Student: The target is an archaeal SCP2 domain-containing protein: MTMEAKIQELIDKCNNKMAENEEMRKEVESLKKVFNFDLDTEKYSMKLENAKIGDFKPEFAEDADVVVTTTPEYFEQLLSGDLRPMRAYITKKITIKGKIQDLMFLKKFF

The starting design is a 91-residue minibinder: GKSYAEKFIELLAKMAEAAEDGDQSKLMDMFKDFLKDNGIDVDSDDELDKVYDEDMAEYAPGFAIRAAAKSSSPLAQFYLLQYLLNLLRNN

Co-folded model of the target and the binder:
């Protein structure tokens, strides 16, 4: 069994939550992000745009803004709650890479 | 004075800065120190992680979205991923 069906459930639940919550939807509407999920033996891409996650494919997108790297086993544990996200991050069970932008923008935020 | 929520958001910003300049392995030590400074003493990493997840869910949804929108920082994107994962686990 691949993670595809579980990821589709994730996408559907997230889309439902964004659709139900007007405040969240308004905050997220300006985001446009293309994600690649590199799960070692499985590859996925998806797009967050207009407060909806779509374009879900079992392949990498060429123009990804964010690359998430983990394993199917760790990802399943993250979904079940057996592995907590920040613990996974600090122990490098999940890594995130994004495009490096101007650091001056980051300074303005902080 | 600042509310607990405002202090937690400031901590997330400091953690993002620290992760870019240093070792990400120390981020939860920063949170443990934050809890201690606010009168909260946790006995285990499991309890620490649970409180972090609860505080993220309660106080940080807007921050996670805005940080991911304004920055391509890995930790800013991770805060957004954390938020989305928490939505699933909490229905």
């Amino acid at each position: 069994m691949t993670m595809e069906a579980k990821i589709q459930e994730l996408i559907d639940k997230c889309n439902n939550k964004m659709a139900e919550n007007e405040e969240m939807r308004k905050e997220v509407e300006s985001l446009k992000k293309v994600f690649n999920f590199d799960l070692d033996t499985e590859k996925y891409s998806m797009k967050l745009e207009n407060a909806k996650i779509g374009d879900f494919k079992p392949e990498f997108a060429e123009d990804a803004d964010v690359v998430v790297t983990t394993t199917p086993e760790y990802f399943e544990q993250l979904l079940s709650g057996d592995l907590r996200p920040m613990r996974a991050y600090i122990t490098k069970k999940i890594t995130i890479k994004g495009k490096i932008q101007d650091l001056m923008f980051l300074k303005k935020f902080f | 004075g600042k509310s607990y929520a405002e202090k937690f958001i400031e901590l997330l910003a400091k953690m993002a800065e620290a992760a870019e300049d240093g070792d990400q392995s120390k981020l939860m030590d920063m949170f443990k120190d934050f809890l201690k400074d606010n009168g909260i003493d946790v006995d285990s990493d499991d309890e620490l992680d649970k409180v972090y997840d609860e505080d993220m869910a309660e106080y940080a949804p807007g921050f996670a979205i805005r940080a991911a929108a304004k920055s391509s920082s890995p930790l800013a994107q991770f805060y957004l991923l954390q938020y989305l994962l928490n939505l699933l686990r909490n229905n």

Where do they meet?

Tutor: Binder helix 4 lies along a largely hydrophobic surface that includes target L10, C14, M24, L79 and P85. Helices 2 and 3 reach target M86, Y89 and I90, along with R84 and R87. All structures and outcomes here are computed, not measured.

Student: Binder I65 rests against target V28, and binder L84 against target C14. What does I65→Q with L84→K do to affinity?

Tutor: It lowers predicted affinity sharply, and no reliable pose emerges. Both substitutions put polar groups against nonpolar partners, so either could be responsible.

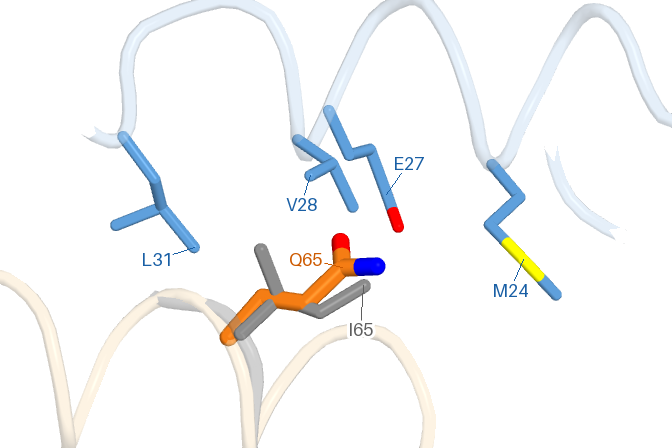
I65→Q overlaid on the earlier pose near target M24, E27, V28 and L31, with the old side chain gray, the new orange and target residues blue. The close-ups each come from a single predicted structure, whose polar contacts are dashed; the text follows the consensus of the predictions, so the two can differ.

Student: Binder K70 touches target F105. Does K70→A weaken binding?

Tutor: No, predicted binding looks unaffected. Alanine makes no lasting contact, so the lysine probably contributes little. The starting design remains the running best.

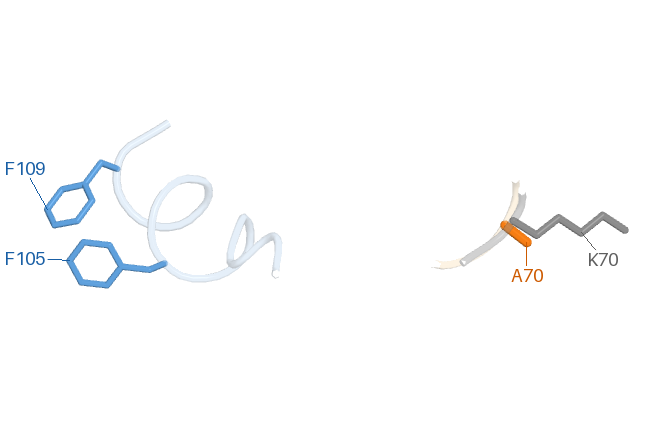
K70→A near target F105 and F109.

Student: Binder Y83 meets target M24, and binder L88 meets target L10, K13 and L79. What happens with Y83→F and L88→I?

Tutor: Predicted binding improves greatly, making this the running best. F83 adds target V28, while I88 keeps L10 and makes a backbone hydrogen bond to K13. Binder I65 and L80 also reach target L31. Dropping the hydroxyl may suit this greasy patch, but the credit cannot be divided.

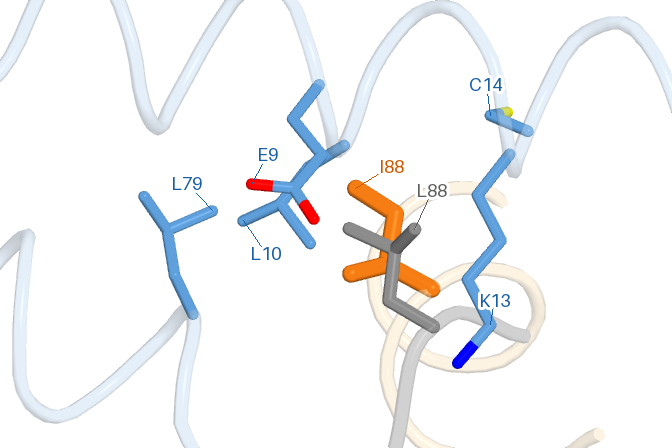
L88→I near target L10, K13, C14 and L79.

Student: Binder L75 lies against target Y89, and binder L84 now only grazes target C14, F35 and I53. Do L75→K and L84→F give the target a stronger partner?

Tutor: No, a much weaker one is predicted. K75 holds no steady contact, F84 meets target F37, and the pose shifts. Lost nonpolar packing or added bulk could explain it.

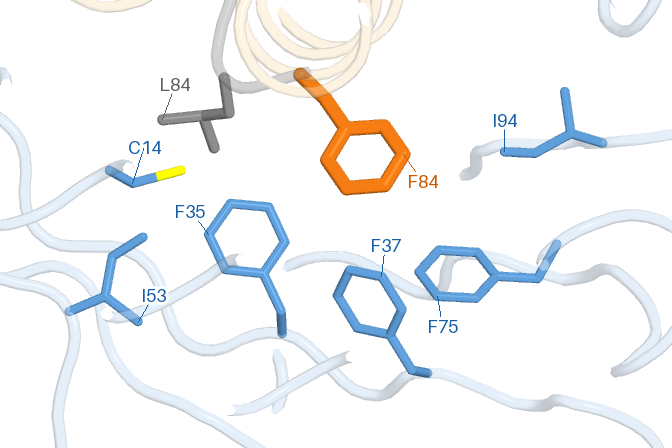
L84→F near target C14, F35, F37 and I53.

Student: Binder D49 touches target R84 and forms a salt bridge with R87. Binder L85 contacts target L79 and P85. Report the expected outcome of D49→K with L85→F.

Tutor: Likely greatly impaired. F85 adds target F75 and L78, but K49 puts positive charge beside target R87, which also loses its bridge to binder D45. Repulsion is a plausible contributor.

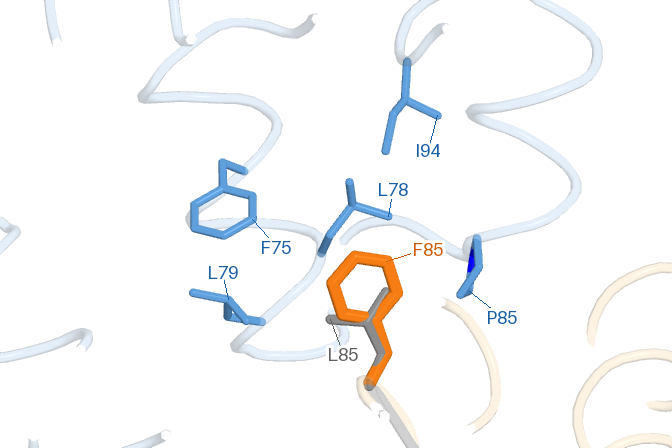
L85→F near target F75, L78, L79 and P85.

Student: Binder S72 touches target K99, and binder I88 has its contacts with target L10 and K13. What do S72→N and I88→L do to affinity?

Tutor: They lower it in the model. N72 only brushes target G98, while L88 contacts L10 and C14 without the hydrogen bond to K13. Either change could matter.

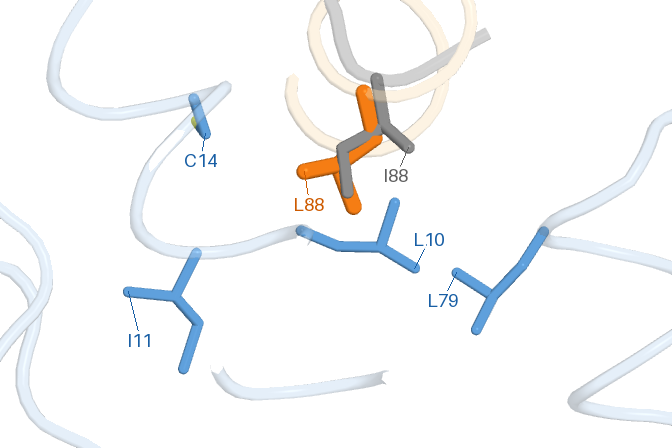
I88→L near target L10, I11, C14 and L79.

Student: Binder M28 sits against target M86 and I90, while binder A67 has no regular partner. Does M28→K with A67→L weaken binding?

Tutor: Yes, predicted binding falls steeply, with no dependable pose. A charge probably suits that hydrophobic pair poorly, though the larger leucine might also interfere.

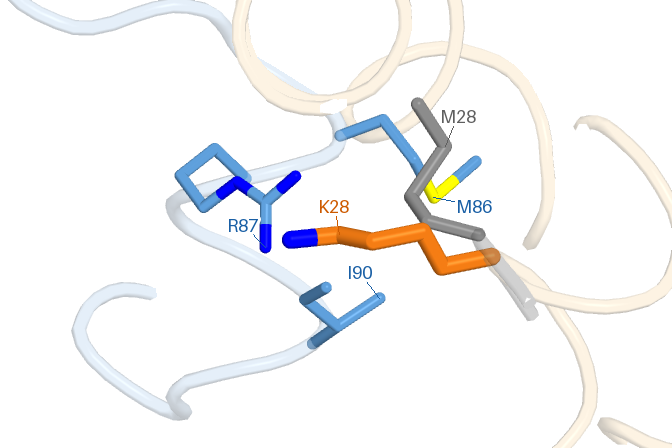
M28→K overlaid on the earlier pose near target M86, R87 and I90.

Student: Binder D53 forms a salt bridge with target R84. What happens with D53→N?

Tutor: Binding probably stays level in the prediction, so the running best stands. N53 only skims target R84 and P85, but binder D46 picks up a bridge to R84, which may compensate.

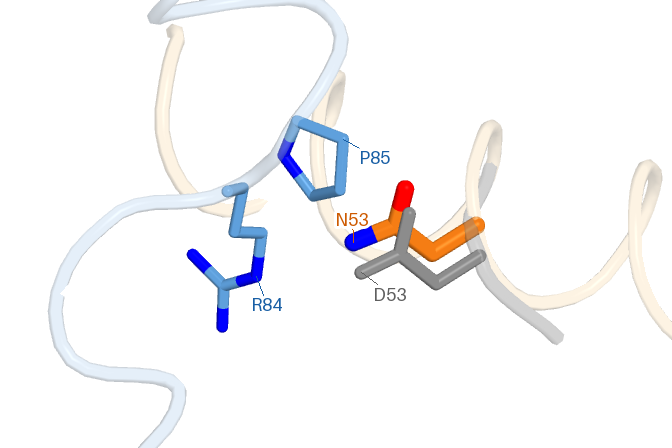
D53→N near target R84 and P85.

Student: Binder S25 grazes target I90, and binder L85 contacts target L79 and P85. Do S25→V and L85→F make a stronger partner?

Tutor: No, a weaker one is expected. V25 brushes target I90 and K92, and F85 again adds F75 and L78. Both variants carrying F85 lose despite its extra contacts, so the ring may fit poorly, though it never appears alone.

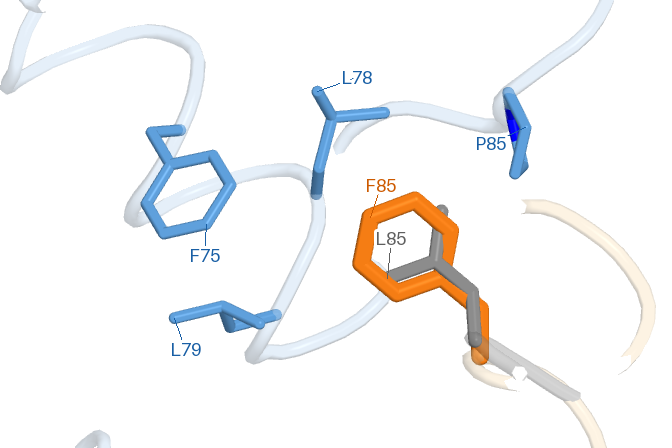
L85→F near target F75, L78, L79 and P85.

Student: Binder L48 makes only glancing contact with target R87. Report the expected outcome of L48→W.

Tutor: Likely severely impaired, with no trustworthy pose. That faint contact doesn't explain it; tryptophan may crowd the interface or disturb the binder's own helices.

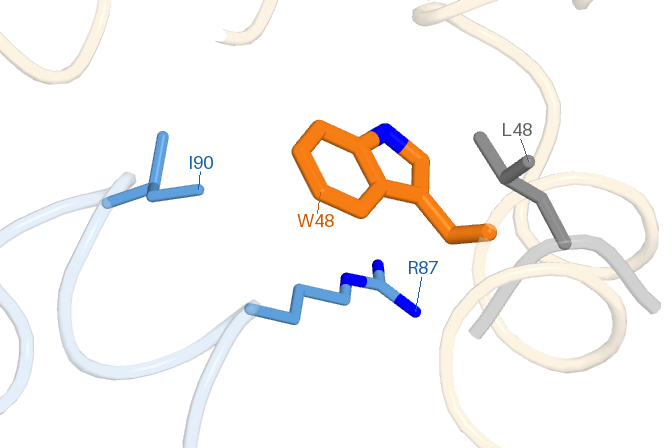
L48→W near target R87 and I90.

Student: Binder Y52 leans on target M86. What does Y52→F do to affinity?

Tutor: It raises predicted affinity, and this variant becomes the running best. F52 keeps the same partner. The methionine probably favors a wholly nonpolar ring, because a hydroxyl is costly to bury without a hydrogen bond.

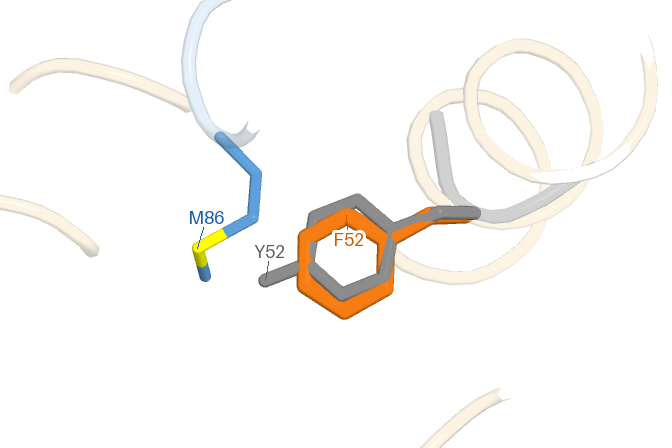
Y52→F near target M86.

Student: Binder Q77 hydrogen-bonds to target K33 and touches V66, while binder I88 meets target L10 and K13. Does Q77→D with I88→F weaken binding?

Tutor: No, modelled binding looks unaffected. D77 forms a salt bridge with K33 and keeps V66, and F88 spreads across target E9, L10, K13 and L79. Both may be tolerated, or their effects may cancel. Neither is carried forward.

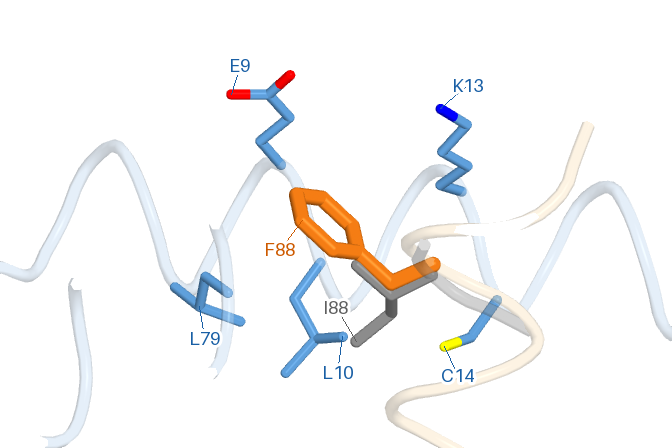
I88→F near target E9, L10, K13 and L79.

Student: Binder L27 contacts target M86, Y89 and I90. Binder D49 bridges to target R87, and binder P74 grazes target Y89 and I96. What happens with L27→Q, D49→W and P74→L?

Tutor: Predicted binding deteriorates badly, and the pose becomes uncertain. Removing both a hydrophobic contact and a salt bridge is a plausible cause, but no single substitution can be blamed.

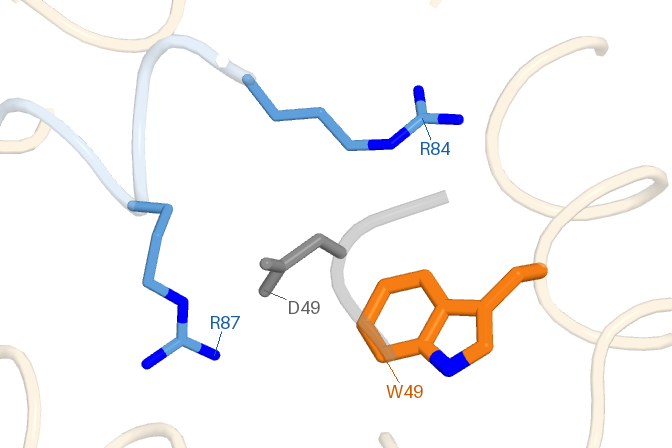
D49→W overlaid on the earlier pose near target R84 and R87.

Student: Binder P74 skims target Y89 and I96, binder L87 contacts target C14, M18 and M24, and binder R89 touches target L79. Do P74→N, L87→R and R89→Q make a stronger partner?

Tutor: No, a far weaker one is predicted. N74 remains marginal, and Q89 hydrogen-bonds to the backbone of target L78. Binder R87 leaves its sulfur-containing partners for target F110, and I suspect that lost packing is costly.

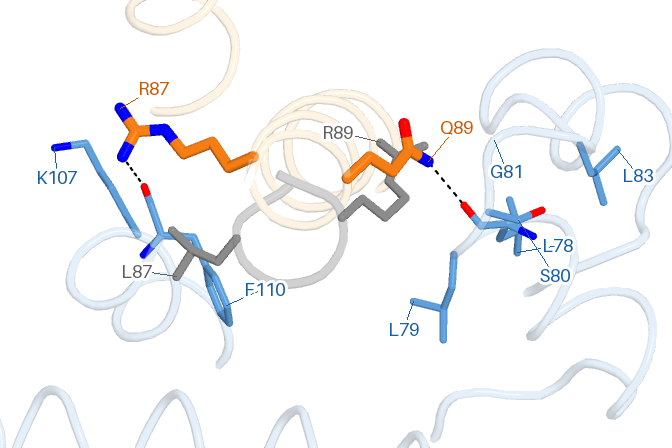
R89→Q and L87→R near target L78, L79 and F110.

Student: Binder K50 touches target R84, binder S71 has no steady partner, and binder F83 contacts target M24 and V28. Report the expected outcome of K50→E, S71→K and F83→Y.

Tutor: Likely greatly impaired. E50 still touches R84, K71 brushes target K33, and Y83 scarcely reaches M24 and V28. This fits a preference for phenylalanine at 83 without isolating it.

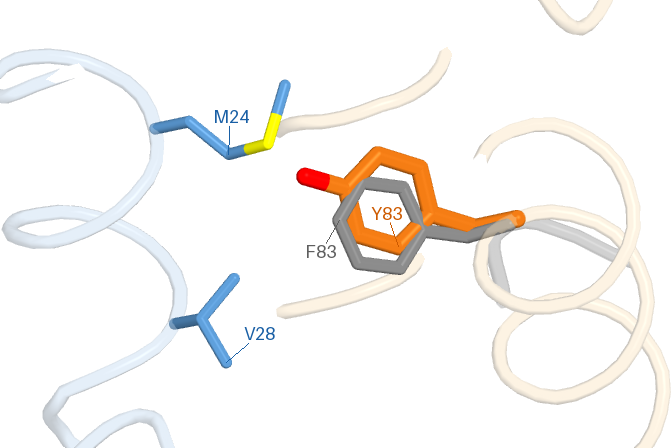
F83→Y near target M24 and V28.

Student: Binder D23 and D37 have no lasting target contacts, while binder F78 meets target P85, M86, Y89 and I96. What do D23→N, D37→E and F78→L do to affinity?

Tutor: They raise computed affinity, and all three join the running best. N23 and E37 still lack steady partners, and L78 keeps all four. Binder M15 and L75 gain target M86, and binder P74 settles against target Y89. The smaller leucine may let its neighbors close in, though the other substitutions could contribute.

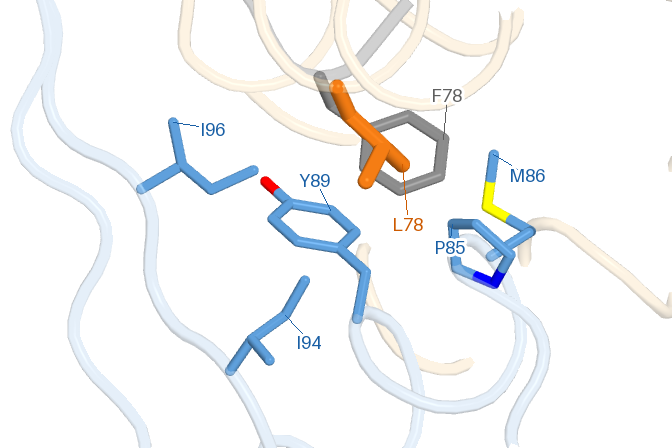
F78→L near target P85, M86, Y89 and I96.

Student: Binder R89 touches target G81 and lies near the like charge of target R84. Does R89→E weaken binding?

Tutor: No, predicted binding holds about steady, and the arginine stays. E89 bridges to R84, while binder K50 loses contact with it. That arginine already pairs with binder D53, so another acid may add little.

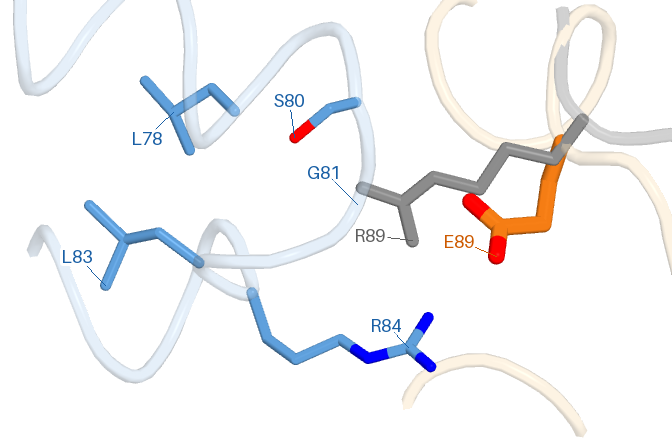
R89→E near target G81 and R84.

Student: Binder D53 bridges to target R84, and binder I65 contacts target E27, V28 and L31. What happens with D53→E and I65→K?

Tutor: Binding is predicted to deteriorate sharply. E53 keeps the bridge, but K65 only grazes target M104. The pose shifts, breaking the links from binder R66 to target E27 and binder Q77 to target K33. As with the earlier glutamine, losing a nonpolar side chain at 65 is the likely problem.

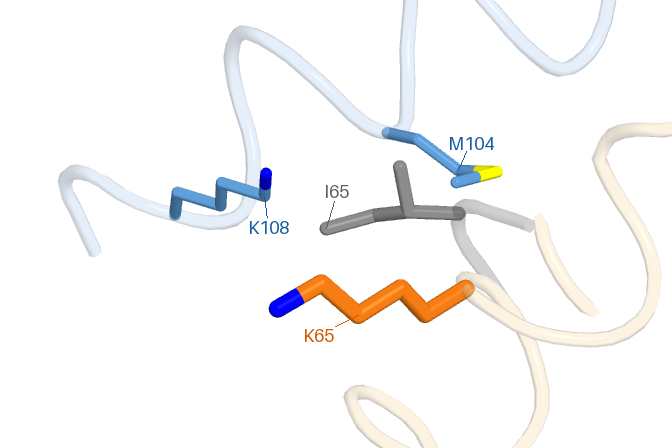
I65→K near target M104 and K108, with the old binder overlaid on the new pose.

Student: Which design is best overall?

Tutor: The one carrying D23→N, D37→E, Y52→F, F78→L, Y83→F and L88→I. Its predicted binding is far better than the starting design's, with a confidently modelled interface: GKSYAEKFIELLAKMAEAAEDGNQSKLMDMFKDFLKENGIDVDSDDELDKVFDEDMAEYAPGFAIRAAAKSSSPLAQLYLLQFLLNLIRNN

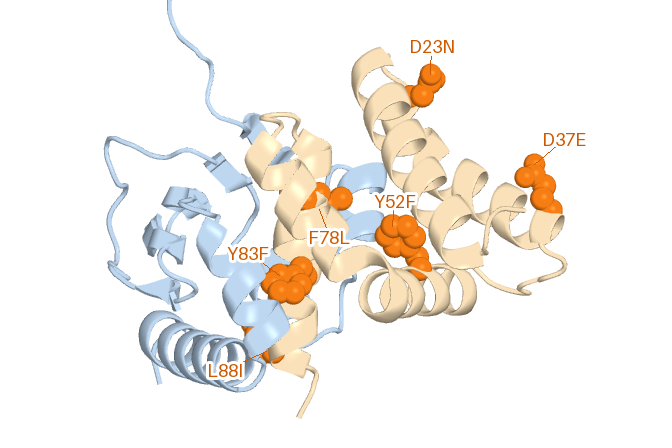
The final complex, with the target pale blue, the binder pale orange and side chains differing from the start as orange spheres.

Student: So what does this target want from a binder?

Tutor: The predictions favor hydrophobic side chains across several patches. Binder L27, M28, F52, L75 and L78 gather around target M86 and its neighbors, and binder I65 and F83 cover target V28. Binder L85, L87 and I88 meet target L79, C14 and L10, respectively. Phenylalanine is favored over tyrosine at 52, and probably at 83.

They also favor acids at binder 45 and 49, facing target R87, whereas the charges at binder 53, 70 and 89 look negotiable. They argue against polar or charged residues in the hydrophobic patches, lysine at 49, tryptophan at 48 and possibly phenylalanine at 85. Most of these preferences come from combined substitutions, so they remain inferences.